Designing a minibinder for an RTX toxin-activating acyltransferase

The chemical problem at this site is one of mixed character. Aromatic and aliphatic side chains lie beside charged groups and exposed backbone, so a binder must cover greasy surface without stranding polar atoms. Our target is the RTX toxin-activating lysine-acyltransferase from a Nitrospirota bacterium, and our binder is a helical protein of 65 residues. Every structure and binding outcome here is computed, and none rests on experiment.

The target sequence: MRHASDIRRTVMTDQRPTDRVSAPEGDRMPSRSGGENQETAAAAVNAALLGEIAWLMMRSPVHRHLFLADLEWLVAPPLKLKQFRLFRRDRVPVAFVSWGLLTDEVEQRVVNGVWRLQPGDWKAGDRLWVVDVVAPYGGLDAITEDLRKRVFPDRTFKVLRPASEGGRPFVEELRGVQVT

The starting binder: QDSYEYMRLKFYLPIMIEEIIEILKGGDEETIEFLRKLKEKAKDASPEDIEKILKAVESIAYKFR

Computed backbone of the complex, before any changes:
Amino acid sequence: MRHASDIRRTVMTDQRPTDRVSAPEGDRMPSRSGGENQETAAAAVNAALLGEIAWLMMRSPVHRHLFLADLEWLVAPPLKLKQFRLFRRDRVPVAFVSWGLLTDEVEQRVVNGVWRLQPGDWKAGDRLWVVDVVAPYGGLDAITEDLRKRVFPDRTFKVLRPASEGGRPFVEELRGVQVT
Amino acid sequence: QDSYEYMRLKFYLPIMIEEIIEILKGGDEETIEFLRKLKEKAKDASPEDIEKILKAVESIAYKFR
Repeated sequence: MRHASDIRRTVMTDQRPTDRVSAPEGDRMPSRSGGENQETAAAAVNAALLGEIAWLMMRSPVHRHLFLADLEWLVAPPLKLKQFRLFRRDRVPVAFVSWGLLTDEVEQRVVNGVWRLQPGDWKAGDRLWVVDVVAPYGGLDAITEDLRKRVFPDRTFKVLRPASEGGRPFVEELRGVQVT
Repeated sequence: QDSYEYMRLKFYLPIMIEEIIEILKGGDEETIEFLRKLKEKAKDASPEDIEKILKAVESIAYKFR
């Protein structure tokens, strides 16, 4: 039996077990204007996961002000790329972190306060950045420590930090615990 | 709100303003100009002024939905 709408059409689907067993639709290439919106090869955003992240964003004094349409550029790309971590306590979401691998050009825009990423910006270069943090219950230090210990133990990564007196934010480079 | 939340609001507020301007493009030029002025004020706004700017932006956005 073919899985045309779910795993078969995602990057995460590895089609090893089926040798394409008599999939009568194996030839179907959906027609696309522009060829950039893919419906066959792209990973589908898990609606349940997106709902949990949106539920968490509703509790954020920052993210609750965003428009629903902002999920498309801020949340969906890292979900599709699996460049995120969702923290839970007793099965309840408590924090969401996303990151990108930015080009030098995109990094310069981010450092200058231009944070609107295009979907292609999230995995286009080698500059590892924490892009967003949704943590309405606090715990930024614990989240940072988890990133250093478990997510990026052998890499450096960058975050933007607030200035102490409301000046310009500054870039902080953090090292995973295994980086010497 | 703490300094981290203030920093994030300053990042997202210009984005929200531009999104509203795109919706209004070709139409209400008076509101577009007001929004552009709010976008410029947001760059150096205090936390209290950011909250005022946010409320003004939300009020304008509410008119569309």

Each design is made from the best so far, the incumbent, and compared with it. Substitutions are always in the binder, and the residues they touch are the target's.

1. We begin in the first helix with tyrosine 12 to aspartate and glutamate 19 to threonine. Tyr12 lies against Val62, Leu66, Trp73 and Leu74 and hydrogen-bonds to Asp132. Glu19 touches Phe67 and pairs with Arg116, near the like-charged Asp70. The substitutions sharply reduce predicted affinity. No reliable pose emerges, but replacing a packed ring with a carboxylate near Asp132 is a plausible cause.

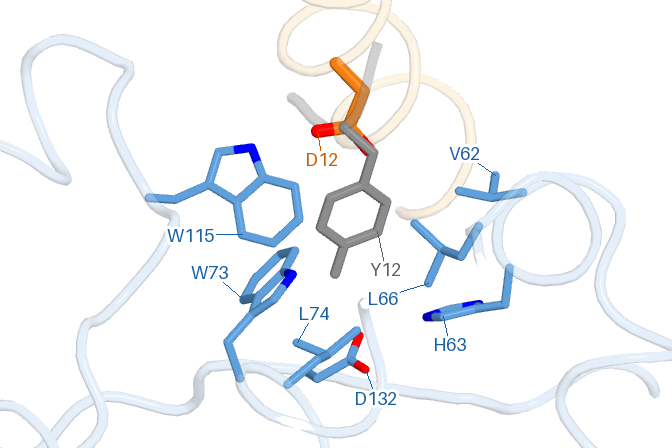
Tyrosine 12 to aspartate near the target's Leu66, Trp73 and Asp132, with the old side chain gray, the new one orange and target residues blue. Here and below, any dashes link polar atoms that lie close in one sampled model; the text goes by what most predictions agree on, which may be fewer bonds.

2. Next come methionine 7 to glutamate, glutamate 19 to tyrosine and alanine 61 to tyrosine. Met7 rests on Leu160, Arg161, Pro162 and Pro169, while Glu19 and the third helix's Ala61 both meet Phe67. Predicted binding deteriorates badly versus the incumbent. The placement is uncertain; charge on Met7's largely nonpolar patch, or crowding at Phe67, could be responsible.

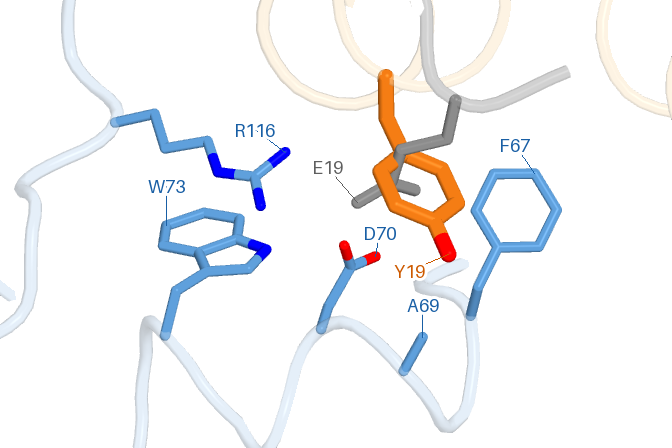
Glutamate 19 to tyrosine, with the target's Phe67, Asp70 and Arg116.

3. Now take arginine 8 to tryptophan and isoleucine 15 to phenylalanine. Arg8 touches Val62, hydrogen-bonds to the Val131 backbone and forms a salt bridge with Asp132; Ile15 leans on Trp73 and Arg116. Modelling suggests much poorer binding. There is no dependable complex to inspect, though the larger rings may simply not fit.

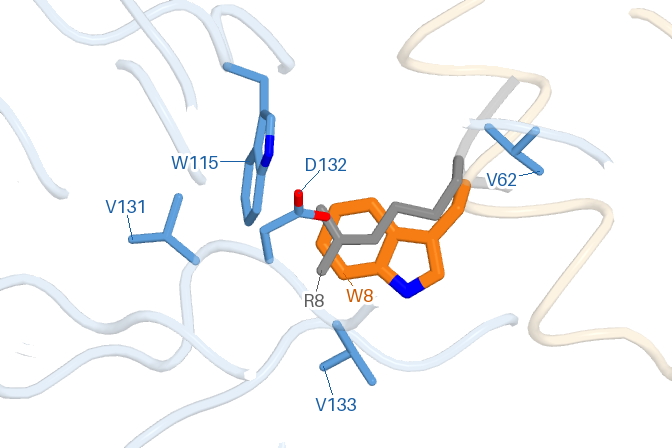
Arginine 8 to tryptophan, with the target's Val62, Val131 and Asp132.

4. Serine 3 to tryptophan comes with glutamate 58 to asparagine. Ser3 touches Pro162, and Glu58 hydrogen-bonds to His65. By prediction, the pair probably impairs binding. Both contacts survive, but the binder's Tyr4, Met7 and Met16 lose Pro162, Pro169 and Phe67 respectively, hinting at a shift of the first helix.

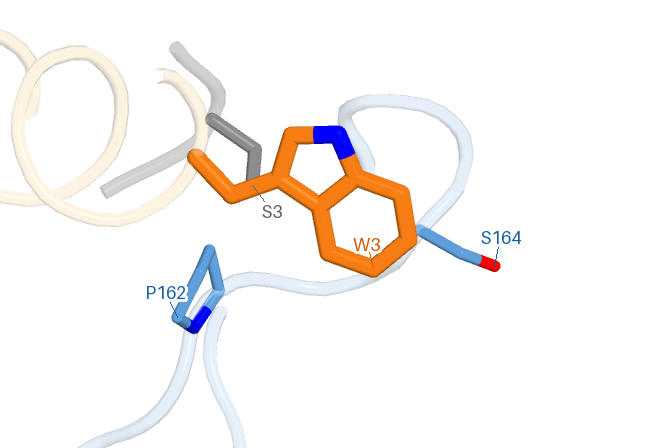
Serine 3 to tryptophan, with the target's Pro162 and Ser164.

5. Consider methionine 16 to isoleucine and glutamate 19 to arginine. Met16 spans His65, Leu66 and Phe67, and Glu19 sits between Asp70 and Arg116. Should these be made, recognition is predicted to deteriorate. Ile16 keeps the same partners, while Arg19 pairs with Asp70 but now faces Arg116's positive charge. The binder's Tyr12 loses Leu74 and its Ala61 loses Phe67, so looser packing may be the cost.

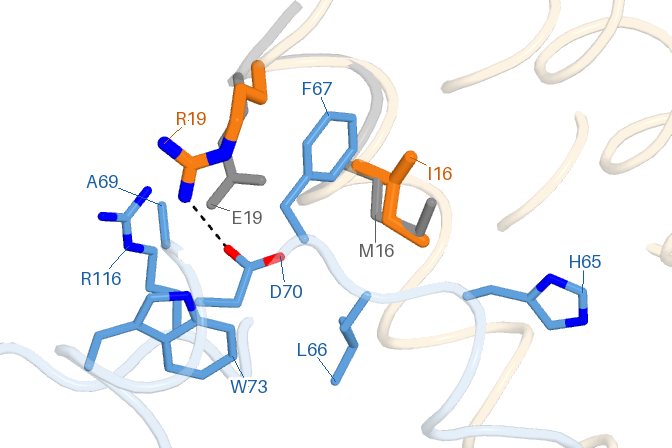
Glutamate 19 to arginine and methionine 16 to isoleucine, with the target's His65, Phe67, Asp70 and Arg116.

6. Here we have tyrosine 12 to glutamine, at the nonpolar pocket by Leu66 and Leu74, and glutamate 19 to methionine, beside Phe67 and Arg116. The substitutions greatly reduce computed affinity, leaving no trustworthy pose. Glutamine can hydrogen-bond, but presumably cannot replace the ring's packing.

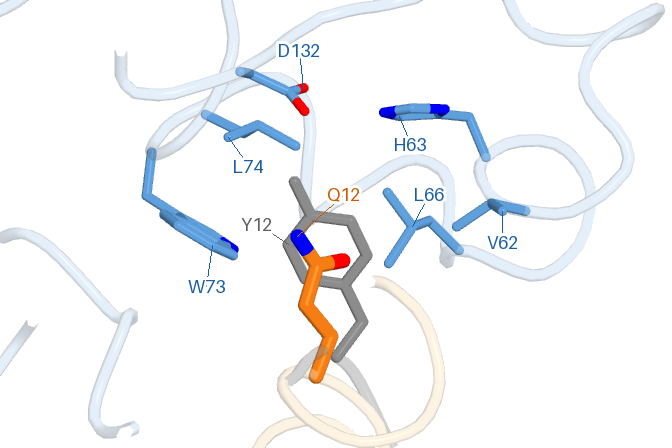
Tyrosine 12 to glutamine, laid onto the incumbent's pose, with the target's Leu66, Leu74 and Asp132.

7. Tyrosine 12 to arginine alters the same pocket residue, and alanine 61 to leucine enlarges a contact with Phe67. Modelled binding falls far below the incumbent's, and the binder finds no convincing position. Arginine could in principle pair with Asp132, but its charge likely suits the surrounding hydrocarbon poorly.

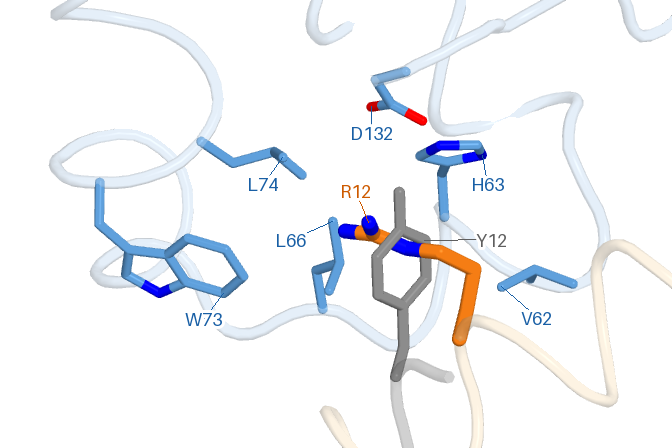
Tyrosine 12 to arginine, with the target's Leu66, Trp73 and Asp132.

8. This design combines tyrosine 4 to isoleucine, tyrosine 12 to glutamine and methionine 16 to alanine. Tyr4 covers Val133, Leu140 and Pro162, Tyr12 occupies its pocket, and Met16 lies along His65 to Phe67. The calculation suggests far poorer binding. No pose is credible, perhaps because so much nonpolar surface disappears at once.

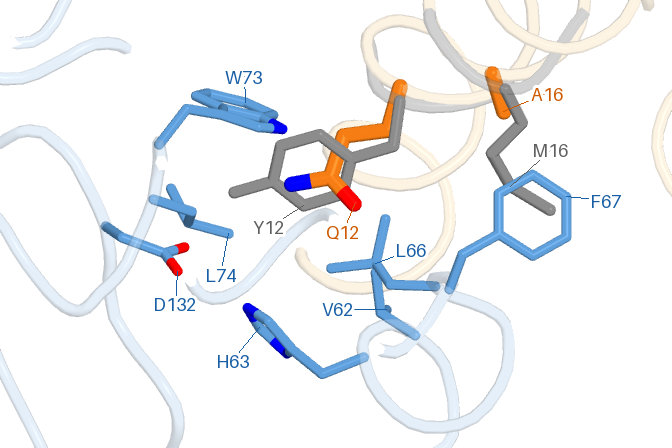
Tyrosine 12 to glutamine and methionine 16 to alanine, laid onto the incumbent's pose, with the target's Leu66, Phe67 and Asp132.

9. Next are serine 3 to tyrosine, beside Pro162, and isoleucine 15 to glutamate, against Trp73 and Arg116. The expected effect is severely impaired binding. The geometry is unresolved, but a carboxylate may sit badly against Trp73, even with an arginine nearby.

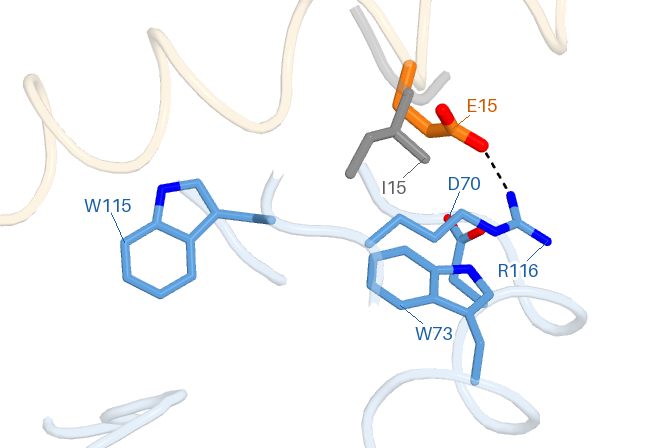
Isoleucine 15 to glutamate, with the target's Asp70, Trp73 and Arg116.

10. Glutamate 5 to tyrosine changes a contact with Pro61 and Val62, and glutamate 19 to arginine reverses the charge between Asp70 and Arg116. With both made, predicted recognition deteriorates. Tyr5 keeps those neighbors, and Arg19 again exchanges one attraction and repulsion for another. The binder's Met16 loses Leu66 and its Ala61 loses Phe67, which may explain the decline.

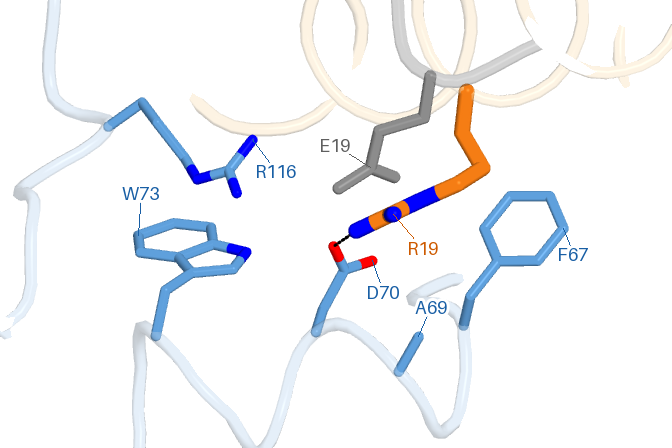
Glutamate 19 to arginine, with the target's Phe67, Asp70 and Arg116.

11. Now we try arginine 8 to glutamine, phenylalanine 11 to leucine and leucine 54 to phenylalanine. Arg8 engages Val62, Val131 and Asp132; Phe11 touches Gly113, Trp115, Leu160 and Pro169; Leu54 meets His65. The substitutions enhance predicted affinity, and all three enter the new incumbent. Gln8 gives up the salt bridge and hydrogen-bonds to the Val133 backbone. Leu11 retains Trp115 and Leu160, Phe54 rests on His65, and the binder's Tyr12 trades Val62 for Trp115. Smaller side chains may seat the first helix better, though we cannot apportion the credit.

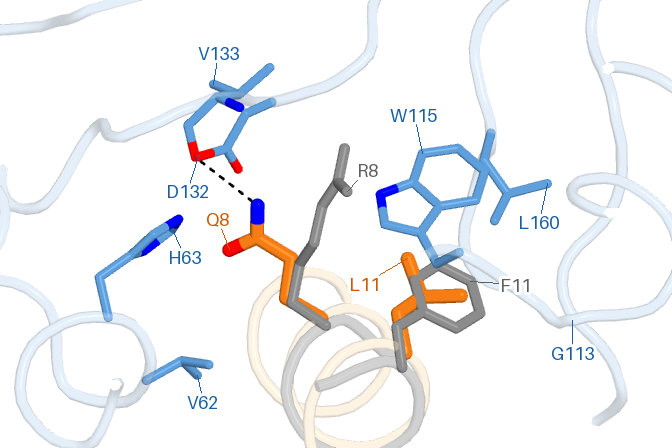
Arginine 8 to glutamine and phenylalanine 11 to leucine, with the target's Trp115, Asp132, Val133 and Leu160.

12. Serine 3 to glutamine, at Pro162, accompanies proline 47 to asparagine, where the third helix grazes Gly166. Computed binding improves over the incumbent, and both are carried forward. Their own contacts are unchanged and explain little, although the binder's Lys10 gains a hydrogen bond to the Gly167 backbone.

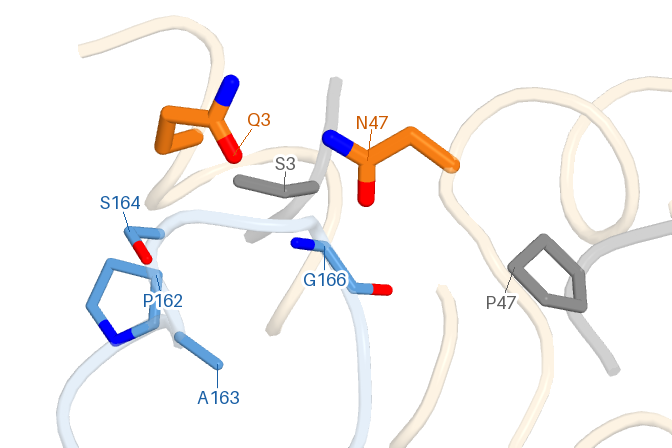
Serine 3 to glutamine and proline 47 to asparagine, with the target's Pro162 and Gly166.

13. Take glutamine 3 to proline, tyrosine 4 to phenylalanine and glutamate 19 to arginine. Gln3 touches Pro162, and Tyr4 touches Val133 and Leu140. Glu19 remains by Phe67 and Asp70, but no longer pairs with Arg116. Modelling suggests essentially unchanged binding, so the incumbent stays. The new residues keep the same packing partners, although the binder's Ile15 loses Trp115. Arg19's attraction to Asp70 may again be offset by Arg116.

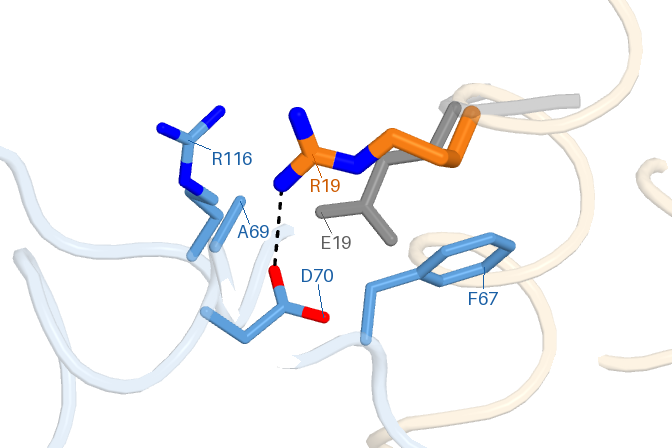
Glutamate 19 to arginine, with the target's Phe67, Asp70 and Arg116.

14. In the third helix come glutamate 58 to leucine and alanine 61 to lysine. Glu58 now only brushes the target's His3 and His65, and Ala61 has no consistent partner. The prediction is that these probably improve binding, and we keep both. Leu58 lies against His65, while Lys61 touches Phe67 and hydrogen-bonds to the His65 backbone. The binder's Tyr62 also gains a hydrogen bond to His65. Together they seem to put a loosely engaged surface to work.

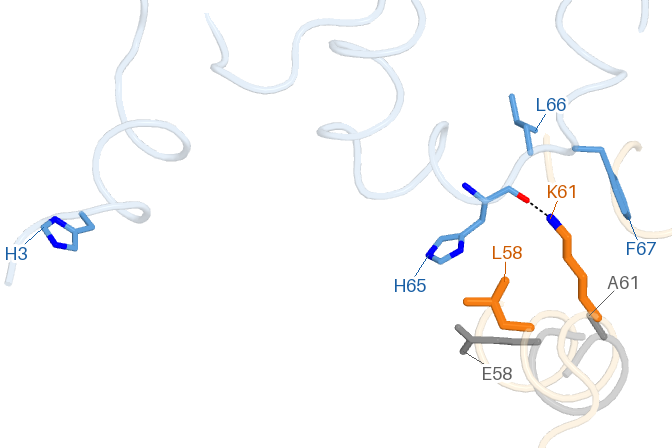
Glutamate 58 to leucine and alanine 61 to lysine, with the target's His65 and Phe67.

15. Consider glutamate 5 to alanine, at Pro61, and glutamate 19 to methionine, by Phe67 and Asp70. Should these be made, recognition is expected to deteriorate. Met19 keeps Phe67 and removes the charge clash, but Ala5 merely skims Val62, and the binder's Gln1 loses its hydrogen bond to the Ala135 backbone. The losses at the amino terminus may outweigh any relief.

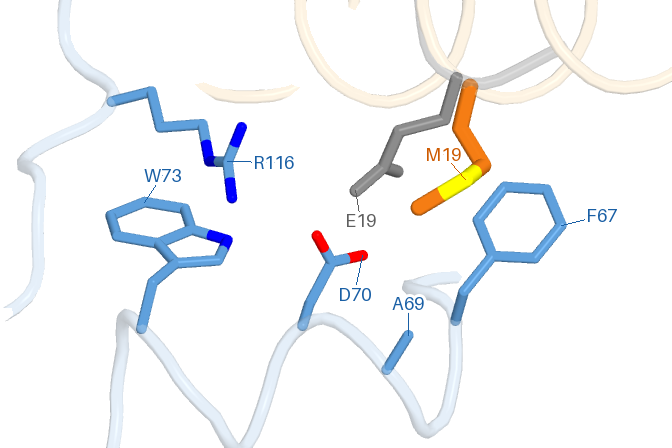
Glutamate 19 to methionine, with the target's Phe67, Asp70 and Arg116.

16. Glutamine 3 to phenylalanine changes the Pro162 contact, and leucine 11 to valine shortens the residue touching Trp115 and Leu160. The substitutions are about neutral for predicted affinity and are not kept. Phe3 still meets Pro162, Val11 reaches only Trp115, and the binder's Tyr12 loses Trp115. The contacts do not explain why this costs so little.

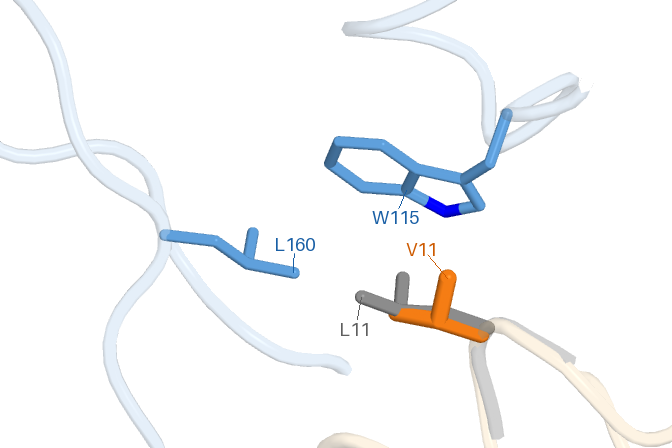
Leucine 11 to valine, with the target's Trp115 and Leu160.

The best design overall is design 14, which includes the substitutions of designs 11 and 12. It has a confidently modelled interface and is predicted to bind far better than the starting protein.

Its sequence: QDQYEYMQLKLYLPIMIEEIIEILKGGDEETIEFLRKLKEKAKDASNEDIEKIFKAVLSIKYKFR

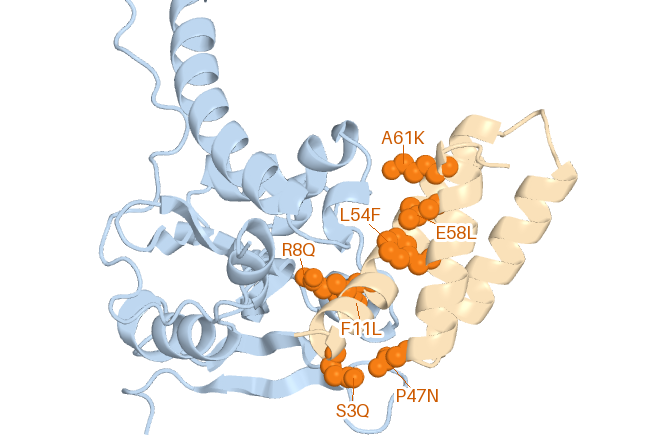
The final complex, with the target pale blue, the binder pale orange and side chains that differ from the start as orange spheres.

So what does this target want? The predictions favor a largely nonpolar first helix, with an aromatic ring at binder position 4, methionine at 7 and 16, and medium aliphatic residues at 11 and 15. At its center, Tyr12 packs against Leu66, Leu74 and Trp115 while hydrogen-bonding to Asp132. They also favor glutamine at 8, bonding to target backbone, and a third helix that meets His65 and Phe67 through Phe54, Leu58, Lys61 and Tyr62.

The predictions argue against polar or charged replacements for Tyr12, acids at 7 or 15, and large rings at 8 and 15, while no design that alters Glu19 comes out ahead. Because every substitution is tested in company, these preferences describe combinations more securely than single residues.